Interviewer: The target is a DUF3850 domain-containing protein from Clostridium.

Its sequence: MKKHELKLLIKYFKDVEQGRKTFELRKNDRDFQVGDTLILKEYHPGDTDYKDGIYIPAHYTNNETVKKIVYILQGGQCGLEEGYVILGIQ

The starting nanobody, numbered sequentially: QVQLVESGGGLVQPRGSLRLSCAASGFISRFDYVSWYRQAPGKEREMVSTIDIGGSKKNYSDSVKGRFTISRDNAKNTVYLHMNSLKPEDTAVYYCNALSNSDDPWGQGTQVTVSS

Folding the sequences together gives this model.
Amino acid sequence: MKKHELKLLIKYFKDVEQGRKTFELRKNDRDFQVGDTLILKEYHPGDTDYKDGIYIPAHYTNNETVKKIVYILQGGQCGLEEGYVILGIQ
Amino acid sequence: QVQLVESGGGLVQPRGSLRLSCAASGFISRFDYVSWYRQAPGKEREMVSTIDIGGSKKNYSDSVKGRFTISRDNAKNTVYLHMNSLKPEDTAVYYCNALSNSDDPWGQGTQVTVSS
């Protein structure tokens, strides 16, 4: 069993944490296996809206959620690009 | 897999202008954000500017605000950084980064040198 640390964009974090988003579409750039653990670290992409001219660069928020891979759909089929996977998570 | 290639760097005099290009090997629209970073010798990489997928949200660091403009060309899968009023302190390797939940590729960088 391996542990994988991944960025999780802030706009998805609550839905993944609360179990509403039960999948992750990811580049298959590591050896994902069913039974592996995902450590999903919340990532803020930076402030792209200016109110006071304050610049906030992209950063980790220090929130994370832990999920287990329970299914893997391989790419190269039905609109899912070769080199990507959909990970079913619980 | 999407690869990013920066171009347009070079040697320029102070107060000069350059346009950097970040060309994607696939659809740039698959990323939520595209950003320019720079790294000067002996310094940490810093975010310079960001544009969202819609093109309506643009962000600039305080050091470049008012001098640099980020834009995109959907037809060419390219993001630009228009650099005006260049200063010696803008000398750096400039990197393009695209960010999605699925991946976050980086380009190899293009050198910008501002000297008299």

Designer: Every structure and every mutation's effect here is computed rather than measured.

Interviewer: Is the N101Q, D103Y candidate predicted to be the better binder?

Designer: No, predicted much worse. In CDR3, Gln101 keeps asparagine's hydrogen bonds to target Leu9, Glu24 and Arg26. Tyr103, however, only grazes target Lys27 and Tyr84, whereas Asp103 rests against both and hydrogen-bonds to Tyr84. The larger side chains may fit poorly, but either could be responsible.

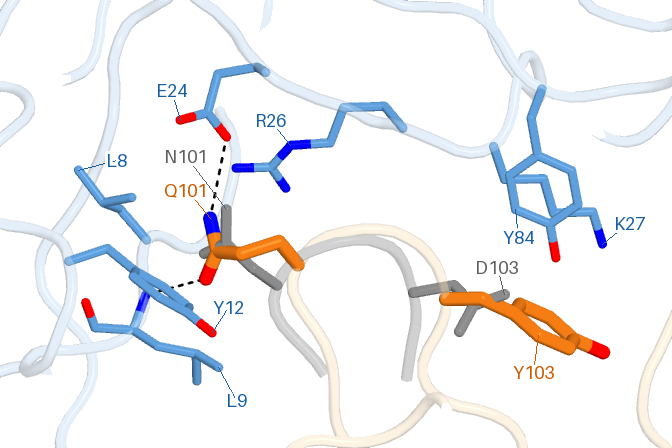
N101Q and D103Y, with old side chains gray and new ones orange, near target residues in blue, including Leu9, Glu24, Lys27 and Tyr84. Throughout, dashed lines are the polar contacts of just the one model drawn; some don't hold up in repeat predictions, and the text doesn't count them.

Interviewer: Can Y33Q with D103Y out-bind the parent sequence?

Designer: No, it is predicted to fall short. In CDR1, Gln33 trades tyrosine's contact with target Pro45 for a hydrogen bond to the Gly46 backbone next door. Tyr103 lies against target Lys27 and Tyr84 but lacks aspartate's hydrogen bond, and binder Ser102 loses its backbone pairing with that lysine.

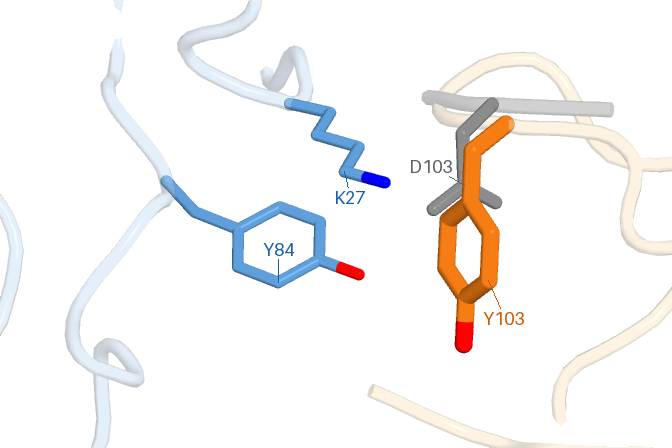
D103Y beside target Lys27 and Tyr84.

Interviewer: Is R30Y with D32Y harmful or helpful?

Designer: Very harmful, the prediction suggests. Two CDR1 salt bridges go, from Arg30 to target Glu81 and from Asp32 to target Lys11, and the nanobody can no longer be placed reliably. Neutral tyrosines cannot replace those charges, which may be why.

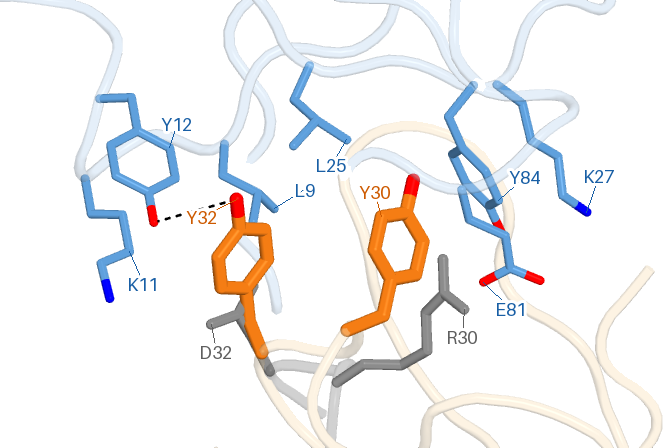
R30Y and D32Y with target residues including Lys11, Glu81 and Tyr84.

Interviewer: Briefly: Y33Q plus S102W, and binding?

Designer: They impair predicted binding. Gln33 only brushes target Pro45, where the tyrosine ring sits snugly. In CDR3, Trp102 leans on target Leu25, Arg26 and Tyr84 but gives up serine's hydrogen bonds to the target backbone. The added bulk apparently does not repay the combined losses.

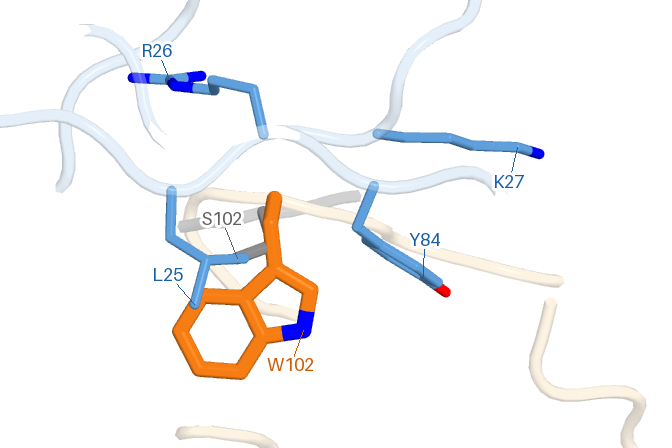
S102W beside target Leu25, Arg26, Lys27 and Tyr84.

Interviewer: Is the D32N, D103N candidate predicted to bind better?

Designer: No, predicted far worse, with no dependable binding arrangement. In the parent sequence, Asp32 pairs with target Lys11, and Asp103 lies against target Lys27. Asparagine keeps roughly the same shape without the charge, so negative charge probably matters at one or both positions.

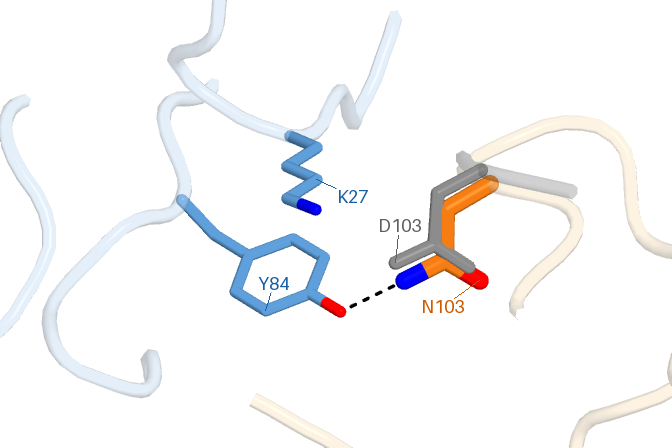
D103N beside target Lys27 and Tyr84.

Interviewer: Can G54F with S100N out-bind the parent sequence?

Designer: Yes, it is predicted to, and it becomes the new parent sequence. In CDR3, Ser100 hardly reaches target Leu9, whereas Asn100 hydrogen-bonds through its backbone to target Lys7. That suggests a better-seated loop. Position 54 in CDR2 has no consistent contact before or after, though an indirect contribution remains possible.

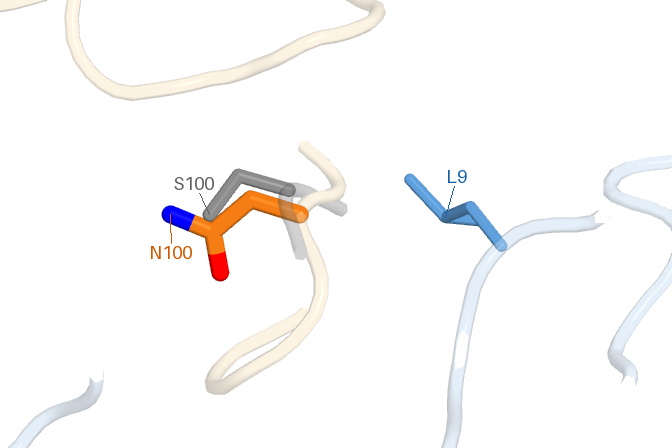
S100N beside target Leu9.

Interviewer: Is L99I with S102W harmful or helpful?

Designer: Neither, apparently: predicted binding is comparable, so the parent sequence stays. In CDR3, Ile99 keeps leucine's contacts with target Leu9 and Tyr43 but loses Pro45. Trp102 exchanges a hydrogen bond to the target's Lys27 backbone for added contact with its Leu25 and Tyr84. Gains and losses may cancel.

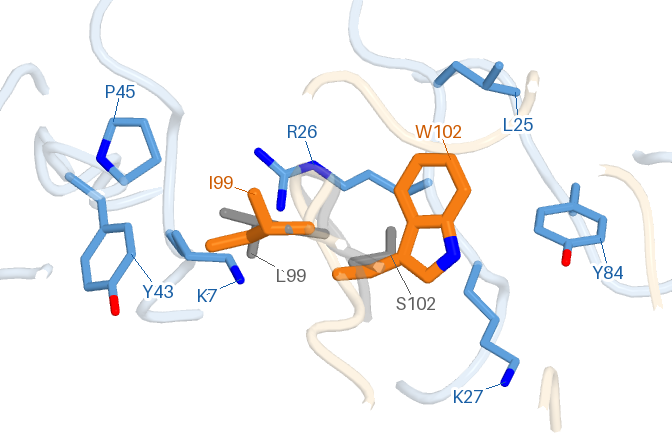
L99I and S102W with target residues including Leu25, Tyr43, Pro45 and Tyr84.

Interviewer: Briefly: D32G plus D104Q, and binding?

Designer: They sharply impair modelled binding. Asp32 touches target Leu9, hydrogen-bonds to Tyr12 and forms a salt bridge with Lys11; glycine manages only a backbone bond to that lysine. In CDR3, position 104 goes from grazing target Lys7 to grazing Tyr43. Losing Asp32 looks the likelier cause, although both mutations remove a charge.

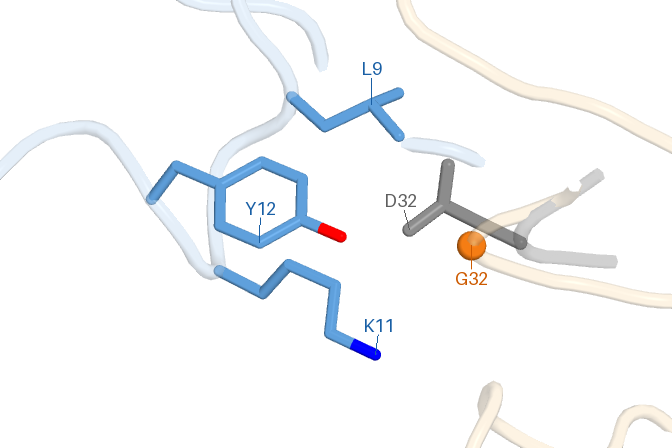
D32G beside target Leu9, Lys11 and Tyr12.

Interviewer: Is the L99I, S102V candidate predicted to be the better binder?

Designer: No, predicted much worse. Ile99 again loses target Pro45, while Val102 meets target Leu25 and Tyr84 but abandons Lys27. This differs from the comparable L99I, S102W candidate only at 102, which implicates valine. Perhaps its branching close to the backbone strains the loop in a way serine and tryptophan avoid.

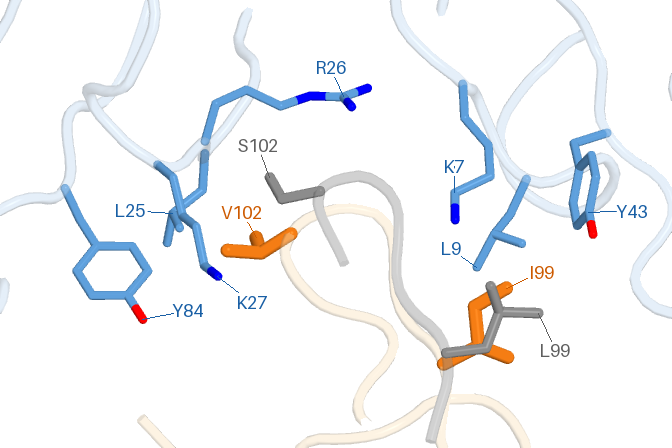
L99I and S102V with target residues including Leu9, Leu25, Lys27 and Tyr43.

Interviewer: Can R30I with K57T out-bind the parent sequence?

Designer: Yes, in the prediction it can, and both mutations carry forward. Ile30 only skims target Tyr84, giving up arginine's hydrogen bond there and its salt bridge to target Glu81. Position 57 in CDR2 has no stable contact either way. Those contacts don't explain the gain, but changes elsewhere might: binder Asp52 now pairs with target Lys11, and binder Leu99 reaches target Lys7.

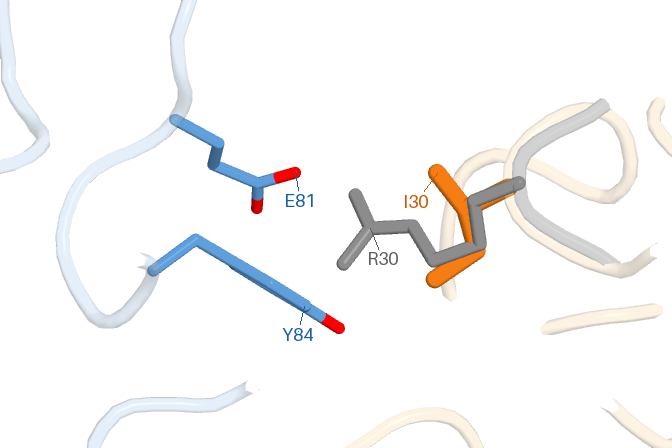
R30I beside target Glu81 and Tyr84.

Interviewer: Is F54G with N101E harmful or helpful?

Designer: Strongly harmful, going by the prediction. Glu101 gains a salt bridge to target Arg26 but brings negative charge close to target Glu24, and binder Asn100 loses its bond to target Lys7. Restoring Gly54 removes faint contacts with target Lys11 and Tyr12. Repulsion is plausible, but the two effects cannot be separated.

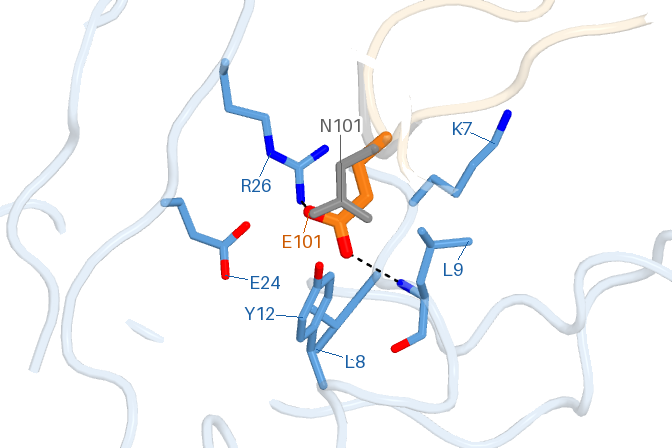
N101E with target residues including Leu9, Tyr12, Glu24 and Arg26.

Interviewer: Briefly: D52W plus D103E, and binding?

Designer: They are expected to impair it. In CDR2, Trp52 loses the salt bridge to target Lys11 and finds no lasting replacement. Glu103 touches target Lys27 and hydrogen-bonds to Tyr84, but aspartate's salt bridge to that lysine is gone. The extra carbon may misplace the charge.

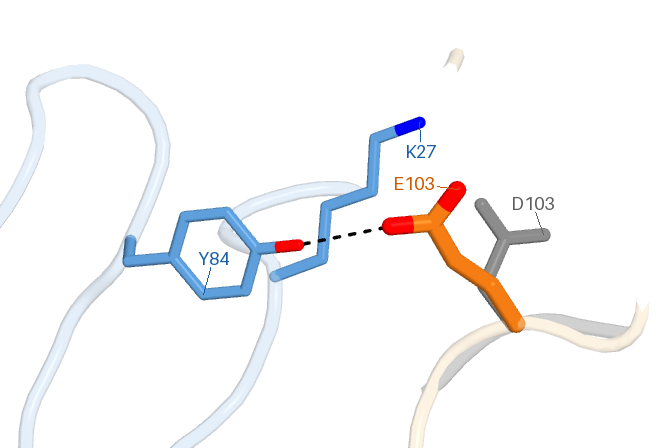
D103E beside target Lys27 and Tyr84.

Interviewer: Is the N100M, D104Y candidate predicted to bind better?

Designer: No, predicted far worse. In the parent sequence, Asn100 bonds through its backbone to target Lys7, which Asp104 lightly touches. Larger, more hydrophobic residues may suit that charged neighbourhood poorly, but the complex is too uncertain to assign new contacts.

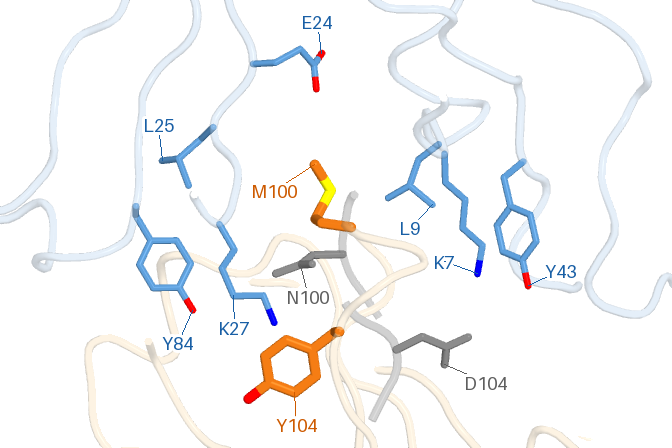
N100M and D104Y with target residues including Lys7, Leu9 and Tyr43.

Interviewer: Can F27G with N101Q out-bind the parent sequence?

Designer: No, its predicted binding falls far short. In CDR1, Gly27 loses phenylalanine's marginal contact with target Glu81. Gln101 keeps asparagine's contacts and adds a hydrogen bond to target Glu24, yet binder Leu99 and Asn100 both let go of target Lys7. The longer side chain may shift CDR3, or glycine may loosen CDR1.

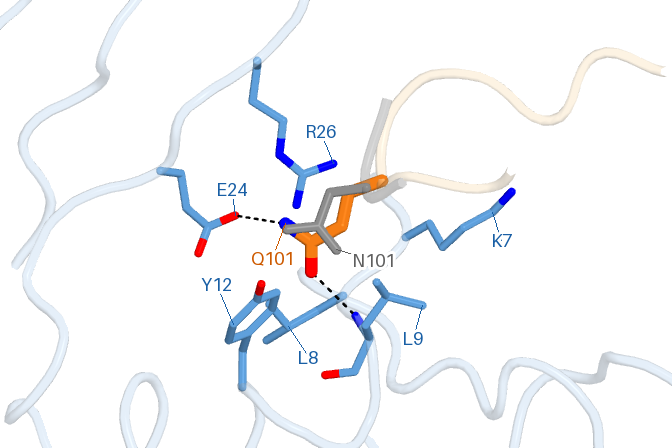
N101Q with target residues including Lys7, Leu9, Glu24 and Arg26.

Interviewer: Is N59S with L99I harmful or helpful?

Designer: Helpful, by the prediction, so both join the parent sequence. In CDR2, Ser59 settles against target Thr48, which asparagine scarcely reaches. Ile99 holds target Leu9, Tyr43 and Pro45 while losing Lys7. The smaller serine may allow a closer approach, although neither mutation is tested alone.

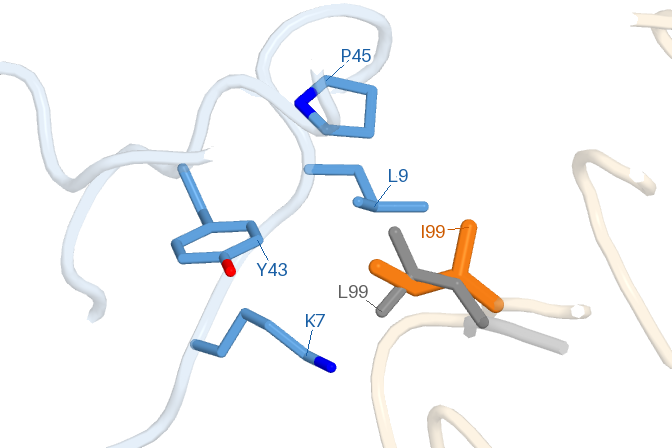
L99I beside target Lys7, Leu9, Tyr43 and Pro45.

Interviewer: Briefly: S59D plus N100H, and binding?

Designer: They severely impair predicted binding, leaving no trustworthy placement. The residues replaced are Ser59, against target Thr48, and Asn100, bonded to target Lys7. Asp59 might be repelled by the target's nearby Asp47 and Asp49, or histidine's ring might disturb CDR3.

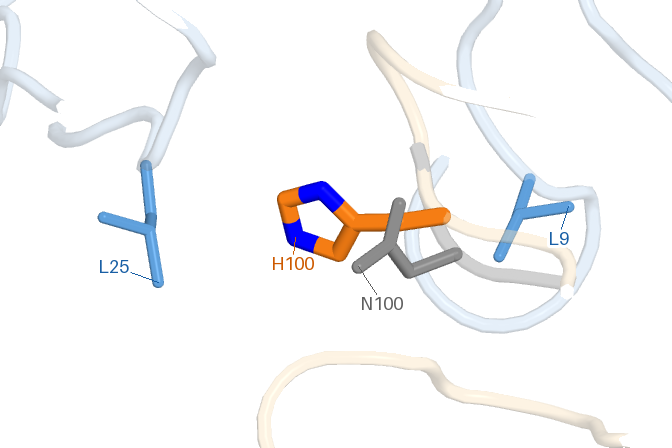
N100H beside target Leu9 and Leu25.

Interviewer: Which design is best overall?

Designer: The one carrying R30I, G54F, K57T, N59S, L99I and S100N. It is predicted to bind far better than the start, with a confidently modelled interface.

Its sequence: QVQLVESGGGLVQPRGSLRLSCAASGFISIFDYVSWYRQAPGKEREMVSTIDIFGSTKSYSDSVKGRFTISRDNAKNTVYLHMNSLKPEDTAVYYCNAINNSDDPWGQGTQVTVSS

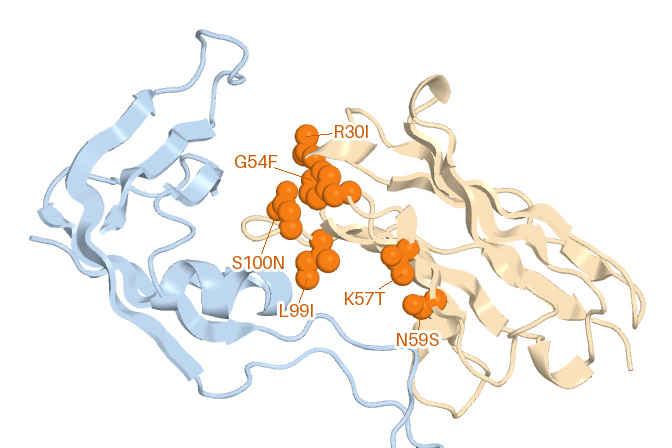
The whole final complex, with the target pale blue, the binder pale orange and side chains that differ from the start as orange spheres.

Interviewer: What does this target want from a binder?

Designer: The predictions favor aspartates facing its lysines: binder Asp32 and Asp52 at target Lys11, and binder Asp103 at target Lys27. The salt bridge from binder Arg30, by contrast, appears dispensable.

In CDR3, they favor an aliphatic residue at 99 against target Leu9, Tyr43 and Pro45. Compact polar residues follow, Asn100, Asn101 and Ser102, making hydrogen bonds that involve backbone atoms with target Lys7, Leu9, Arg26 and Lys27. Tryptophan at 102 seems tolerable alongside Ile99.

Elsewhere in the best model, binder Tyr33 covers target Lys11 and Pro45, and the binder's small Ser59 meets target Thr48. Framework residues Tyr37, Glu46, Met47 and Ser61 hold the target loop bearing Tyr50 and Tyr55.

The predictions disfavor valine at 102, and also candidates that neutralize those aspartates, lengthen 101 or 103, or put methionine or histidine at 100. These last warnings are less certain, because each rests on mutations made in pairs.